# Notebook: a minibinder against a bacterial enoyl-CoA hydratase

The target was enoyl-CoA hydratase from Bacteria, an enzyme family best known for adding water to enoyl-CoA during fatty acid breakdown. The sequence used may be one domain of it. The binder was a 94-residue minibinder. Every structure and every outcome below was computed; nothing was measured at the bench.

Target: MSSERDREREQERAPALDPAPEPVLWEQRGHIGYIRLNRPEQLNAINRAMLDALGALIEQIGRQTRDIRVVVIEGAGRAFSAGADLKERQTMGSPEDIRQSIHRIKAVLTALEQLPQPTIAALSGLAFGGGLELALACDFRYAVRGVKLGLTEVGLGIIPGGGGTQRLPRLIGAARAKELILTARRITAEQAYELGLLSGVADDMALLHASISQLAAELLRAAPIAVYQAKLAINRGLDADLHTGMDVETAAYEVTIPTKDRQEALEAFRAKRAPHFTGE

Starting design: MFESFEFNLRIEGDEVYYELRFLVSDEDELNAESYRRYIRELRELLRYLRRRRRRARRNGYSRRVIAQLSELIRAVRRAIRFYGRLLRRALRRQ

The target site combined three surfaces. Its N-terminal segment was rich in charge. Its strands offered E27, R29, I32, Y34, R36 and E74, a mixture of charged, polar and greasy groups. Its helical stretch from M205 to R221 exposed small or nonpolar residues such as A206, L207, A210 and A217, with polar S213 and Q214 among them.

The binder met this site with two strands, a loop and two long helices. On strand 1, E6 formed a salt bridge with target R29. On strand 2, E19 paired with R36, while L20 and F22 lay against the 205–221 stretch. L30, in the loop, covered A217, E218 and R221. On helix 2, R78 paired with D204, and F82 sat against L207 and A210. Each mutant below was compared with the working design of that moment.

## 1. L9M+R78Q+F82M

This mutant changed strand 1 at L9 and helix 2 at R78 and F82. Its engagement with the target likely faded, and by a large margin, so the starting design remained the working design. Before the change, L9 only grazed target E12, R78 paired with D204 and lay against L207, and F82 covered L207 and A210. The model could not place the mutant reliably, so no new contacts could be read. Glutamine has no charge to offer D204, and methionine has no aromatic ring; either loss may have mattered, but the three mutations were not separated.

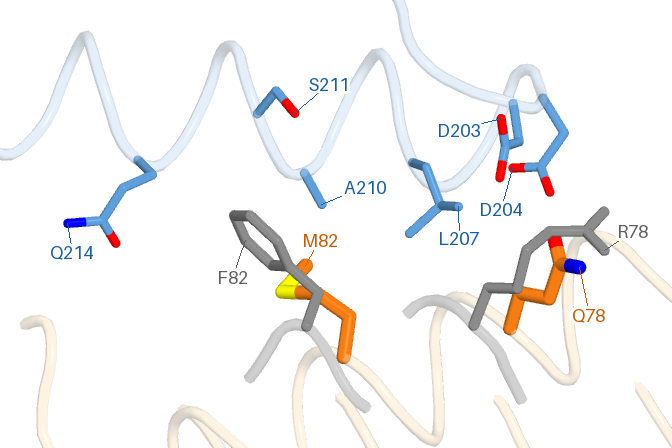
Close-up of F82M and R78Q near target residues D204, L207 and A210, with the old side chains gray, the new ones orange and the target's residues blue. Here and below, any dashes link polar atoms that lie close in one sampled model; some don't hold up in repeat predictions, and the text doesn't count them.

## 2. E6Y+Y48M+F82P

Here the mutations fell on strand 1 (E6), helix 1 (Y48) and helix 2 (F82). The predicted effect on target engagement was a large reduction relative to the working design, which was kept. E6 had held a salt bridge with R29 despite lying near like-charged E27, F82 had covered L207 and A210, and Y48 had no steady contact to lose. No dependable placement came back. Proline is a poor fit inside a helix, so F82P probably disturbed more than one side chain, though E6Y also removed a charge that had paired with R29.

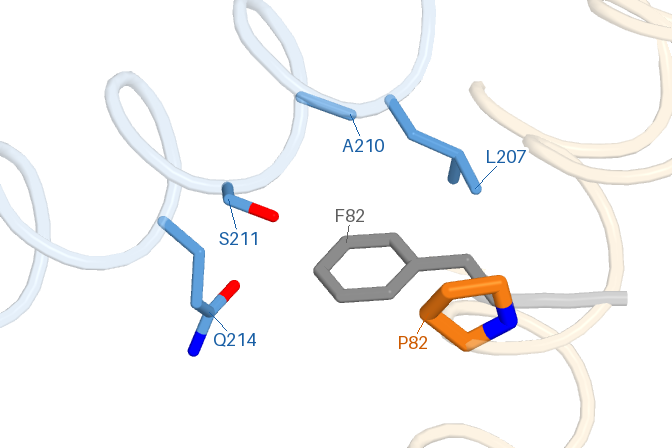
Close-up of F82P, laid onto the earlier design's pose, near target residues L207, A210, S211 and Q214.

## 3. L30W+R55N

One mutation enlarged L30 in the loop; the other shortened R55 on helix 1. With both, the binder may well have bound the target far less avidly, by prediction, and neither was carried forward. L30 had rested on A217, E218 and R221, and R55 had formed a salt bridge with target E8. The mutant's position on the target was too uncertain to interpret. Tryptophan may have been too bulky for the space leucine filled, and asparagine cannot replace arginine's charge; the pair leaves the blame unassigned.

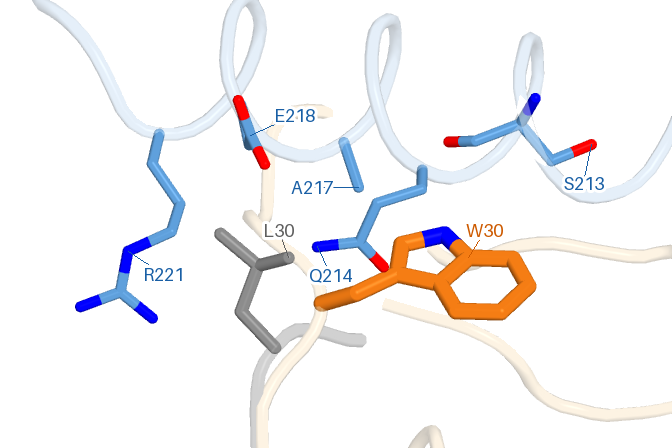
Close-up of L30W, laid onto the earlier design's pose, near target residues A217, E218 and R221.

## 4. R21Y

This single mutation sat in the middle of strand 2. Owing to R21Y, the complex was predicted to strengthen greatly, and the mutant became the working design. R21 had touched Y34 and paired with E74, but it also lay close to R36, which carries the same charge. Y21 contacted R29, Y34, E74 and H209 and hydrogen-bonded to both R36 and E74. The likely reason is that tyrosine removed the repulsion while bringing an aromatic ring and a polar hydroxyl to a mixed surface. Elsewhere, V24 gained contact with L220, and D26 a hydrogen bond to H31.

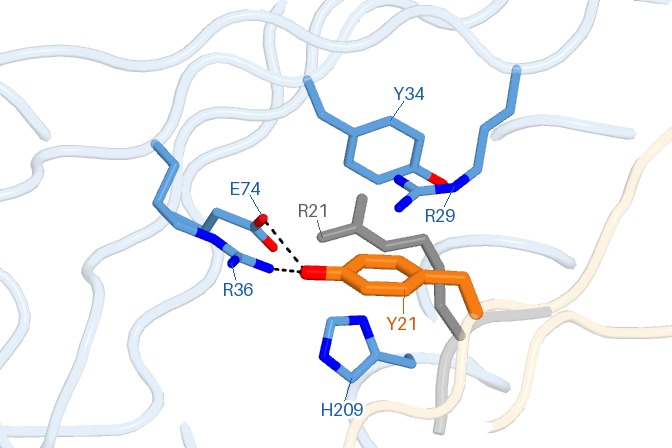
Close-up of R21Y near target residues R29, Y34, R36, E74 and H209.

## 5. E6D+F82L

With Y21 in place, this mutant shortened the acid at E6 on strand 1 and replaced the ring at F82 on helix 2. The pair was thought to leave the binder much less able to bind the target, and the working design stood. E6 had contacted and paired with R29; F82 had covered L207, A210 and Q214. The prediction again gave no trustworthy pose. Aspartate keeps the charge but reaches less far, and leucine is greasy but lacks an aromatic face, so either could have contributed.

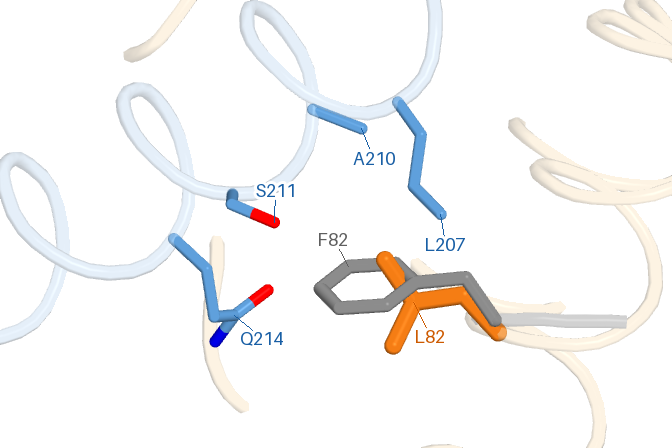
Close-up of F82L near target residues L207, A210, S211 and Q214.

## 6. E19A

E19, on strand 2, was cut back to alanine, with nothing else altered. Engagement of the target likely faded, again by a large margin, and E19 was retained. Its one listed contact had been a salt bridge with R36. The mutant could not be positioned with confidence, but because the mutation stood alone, the loss can be tied to this position. Alanine cannot pair with an arginine, which probably left R36 without a partner for its charge.

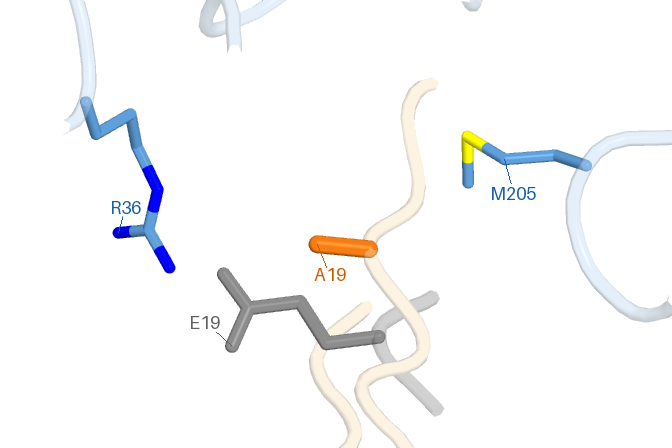
Close-up of E19A near target residues R36 and M205.

## 7. E12A+F22K

The binder's own E12, on strand 1, became alanine, and F22, on strand 2, became lysine. The predicted effect was reduced engagement relative to the working design, a plain loss, and both mutations were dropped. E12 had no steady contact, and A12 settled against target A14. F22 had covered H209 and A210; K22 instead touched S213 and hydrogen-bonded to it through its backbone. L20 lost A206, L23 lost R29, and Y83 lost a hydrogen bond to S213. A charged lysine is probably a poor substitute for a ring beside A210, although E12A was present too.

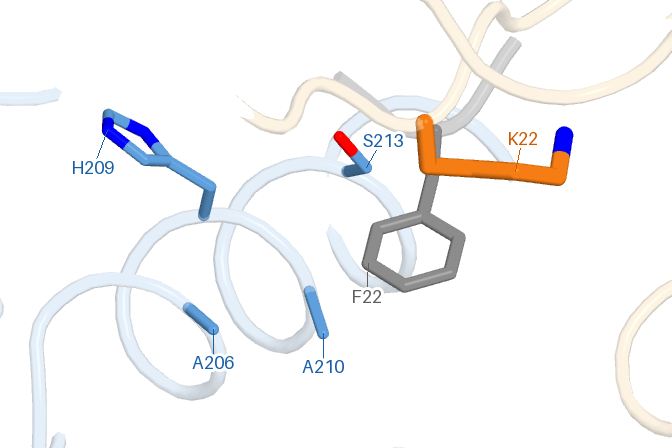
Close-up of F22K near target residues A206, H209, A210 and S213.

## 8. E15R+A79V

This mutant reversed the charge at E15 on strand 2 and added bulk at A79 on helix 2. With the two together, the binder may well have bound the target more avidly, a plain predicted gain, and both were carried forward. Position 15 had no steady contact before or after. A79 had only grazed L207, whereas V79 lay against A206, L207 and A210. Valine's larger nonpolar surface suits that patch, which makes it the likelier contributor, but the mutations were not tested apart. The pose also shifted: Y18 reached M205, F22 reached S213 and F82 reached S211.

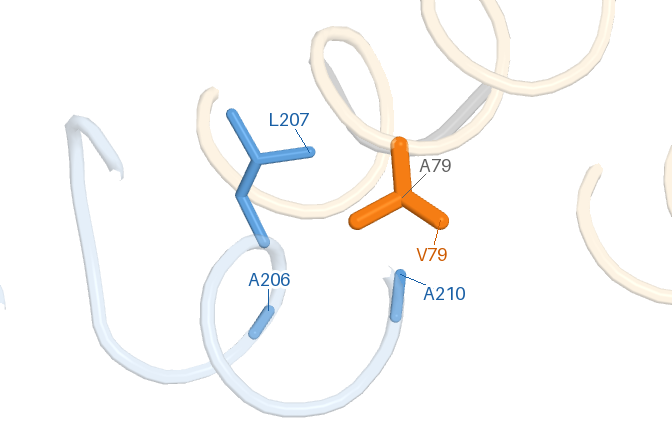
Close-up of A79V near target residues A206, L207 and A210.

## 9. E6D+D28N+Y48W

The mutations touched strand 1 (E6), the loop (D28) and helix 1 (Y48). Despite them, the complex was predicted to stay about as strong as before, and the working design was left unchanged. D6 kept the salt bridge with R29. N28 made no steady contact, like D28 before it, and W48 merely skimmed target E4 and E8. In a shifted pose, D26 gained a salt bridge with R69 while F82 lost S211. Preserving the negative charge at position 6 seemingly preserved its main role here.

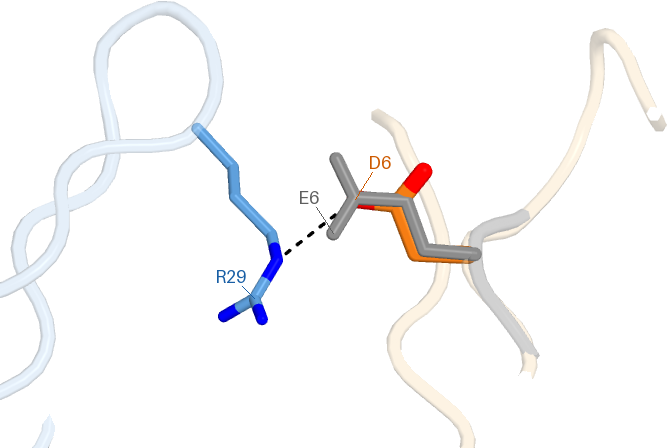
Close-up of E6D near target residue R29, with the old binder laid onto the new pose.

## 10. F22V+F82R

Two aromatic residues changed at once: F22 on strand 2 and F82 on helix 2. The mutant was thought to leave the binder far less able to bind the target, and both phenylalanines stayed. F22 had covered H209, A210 and S213, and F82 had covered L207, A210, S211 and Q214. No clear arrangement on the target emerged. Valine offers less surface than phenylalanine, and arginine puts a charge against a largely nonpolar patch. Both are plausible causes, and their shares are unknown.

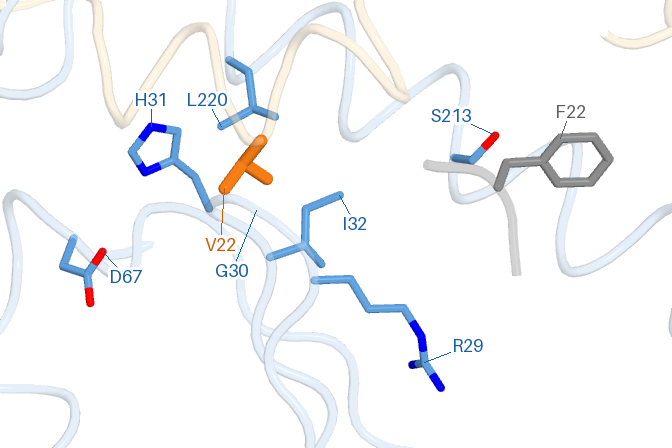
Close-up of F22V, laid onto the earlier design's pose, near target residues including R29, H31, I32 and S213.

## 11. L20Q+F22T+Y83L

Strand 2 was altered at L20 and F22, and helix 2 at Y83. Engagement with the target likely faded severely, so none of the three was adopted. L20 had rested on A206, with its backbone hydrogen-bonded to H209; F22 had covered H209, A210 and S213; Y83 had lain against A210. The predicted placement was too unsure to show what replaced these contacts. Glutamine and threonine both made strand 2 more polar where it faced alanines, a probable but unproven cause.

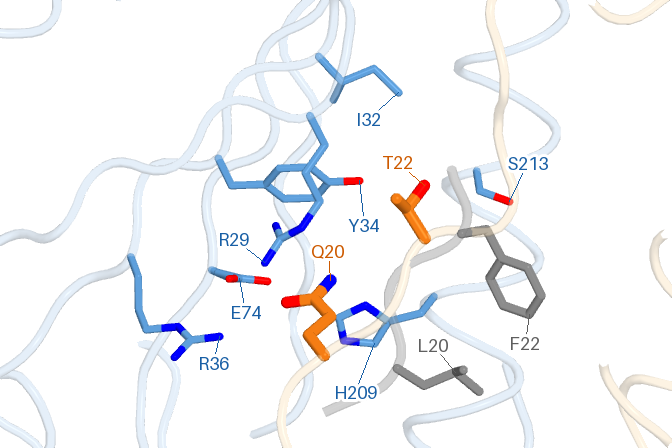
Close-up of F22T and L20Q, laid onto the earlier design's pose, near target residues including R29, Y34, H209 and S213.

## 12. E6D+Y21E

Strand 1 again received E6D, now joined by Y21E on strand 2. The predicted effect was plainly reduced engagement relative to the working design, which kept E6 and Y21. D6 lost its steady contact with R29. E21 still touched R29 but gave up Y34, E74, H209 and the hydrogen bonds to R36 and E74. Y18 lost M205 and A206, and E19 lost R36, while R78 gained a salt bridge with D203. Glutamate has no ring and shares E74's charge, which probably suited this spot poorly.

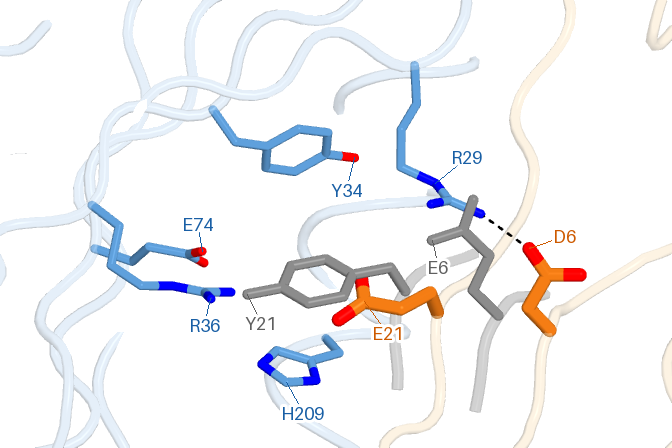
Close-up of Y21E and E6D near target residues R29, Y34, R36, E74 and H209.

## 13. E6D+Y18F+Y83F

This mutant combined E6D with the removal of two hydroxyls, from Y18 on strand 2 and Y83 on helix 2. With all three, the binder may well have bound the target far less avidly, by prediction, and the tyrosines were kept. D6 still paired with R29, and F83 still lay against A210. Y18, however, had touched M205 and A206 and hydrogen-bonded through its side chain to the backbone of A206; F18 had no steady contact. L20 and F22 also lost contacts in the shifted pose. The missing hydroxyl at position 18 is a reasonable suspect, not an isolated one.

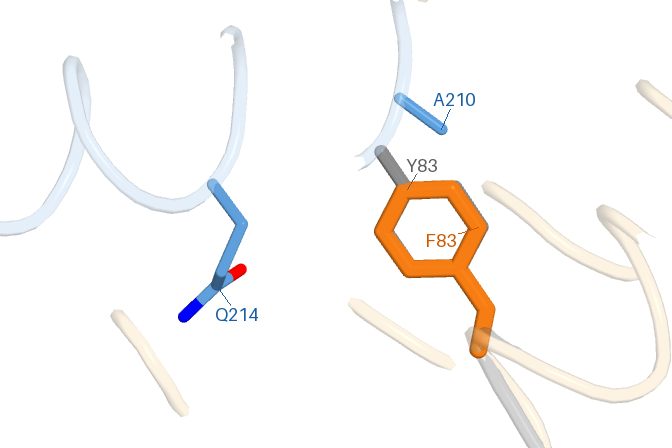
Close-up of Y83F near target residues A210 and Q214, with the old binder laid onto the new pose.

## 14. E12N

Only the binder's E12, on strand 1, was changed. Owing to E12N, the complex was predicted neither to strengthen nor to weaken appreciably, and the mutation was not carried forward at this point. E12 had no steady contact, and N12 just brushed the target's own E12. The pose shifted, with D26 pairing with R69, E29 touching A274 and V24 losing I32. Position 12 sat at the margin of the interface, which fits the small effect.

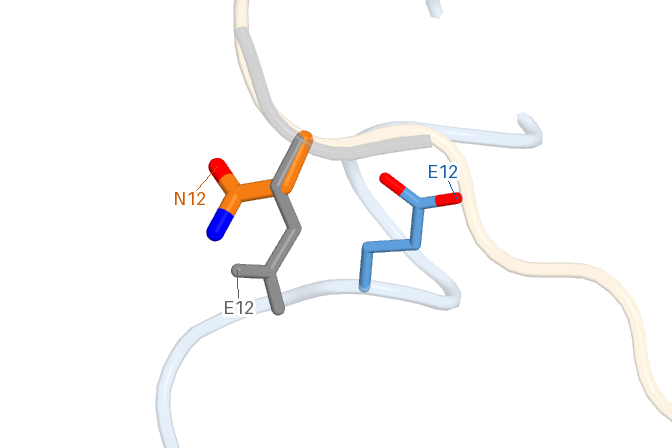
Close-up of E12N near the target's E12, with the old binder laid onto the new pose.

## 15. E12N+L20I+D26P

E12N returned, joined by L20I on strand 2 and D26P in the loop. The mutant was thought to leave the binder better able to bind the target, a plain gain, and all three mutations entered the working design. N12 made no steady contact. I20 stayed against A206 but no longer showed the backbone hydrogen bond to H209. D26 had only brushed H31 and R69, whereas P26 lay against H31; V24 lost L220. Since E12N alone had changed little, the gain probably came from L20I, D26P or their combination. The mixed contacts explain it only in part.

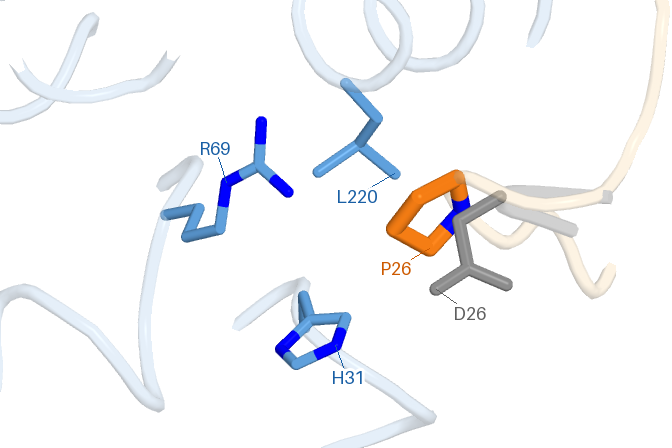
Close-up of D26P near target residues H31, R69 and L220.

## Final design

The working design at the end was the best overall, with a predicted improvement over the start that was large. It carried E12N, E15R, L20I, R21Y, D26P and A79V.

Final design: MFESFEFNLRINGDRVYYEIYFLVSPEDELNAESYRRYIRELRELLRYLRRRRRRARRNGYSRRVIAQLSELIRAVRRVIRFYGRLLRRALRRQ

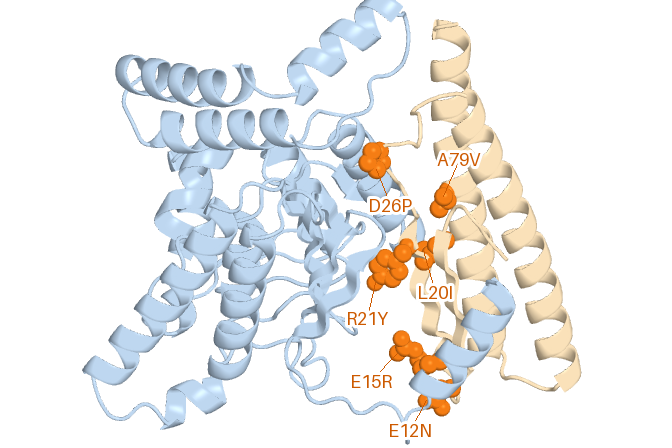
The whole final complex, with the target pale blue, the binder pale orange and the side chains that differ from the start shown as orange spheres.

## What this target wants from a binder

The predictions favored a strand 2 that matches the target's mixed surface residue by residue. Position 21 wanted tyrosine: arginine sat near like-charged R36, and glutamate lost most of the contacts. Position 19 wanted an acid for R36, the clearest single requirement after tyrosine at 21. Position 18 probably wanted tyrosine, and position 20 a branched nonpolar residue, leucine or isoleucine. Position 22 favored phenylalanine, since lysine, valine and threonine all appeared in weaker mutants, though always with other mutations.

On helix 2, nonpolar bulk suited the patch around A206, L207 and A210. Valine at 79 accompanied a gain, and phenylalanine at 82 was never replaced without a large predicted loss, although its replacements always had company. An arginine at 78 is a sensible partner for D203 and D204, but its own value was not isolated.

Position 6 favored an acid facing R29. Glutamate was the safer choice, because aspartate held the salt bridge in some mutants and lost it in another. In the loop, leucine at 30 is worth keeping with modest confidence, and proline at 26 was compatible with H31. Position 12 tolerated asparagine and seems a poor place to look for large gains.

The things to avoid are like charges set against R36 or E74, charged or polar replacements on the alanine-rich helical face, and proline within helix 2. These are lessons from predictions, and whether any of these designs binds remains unknown.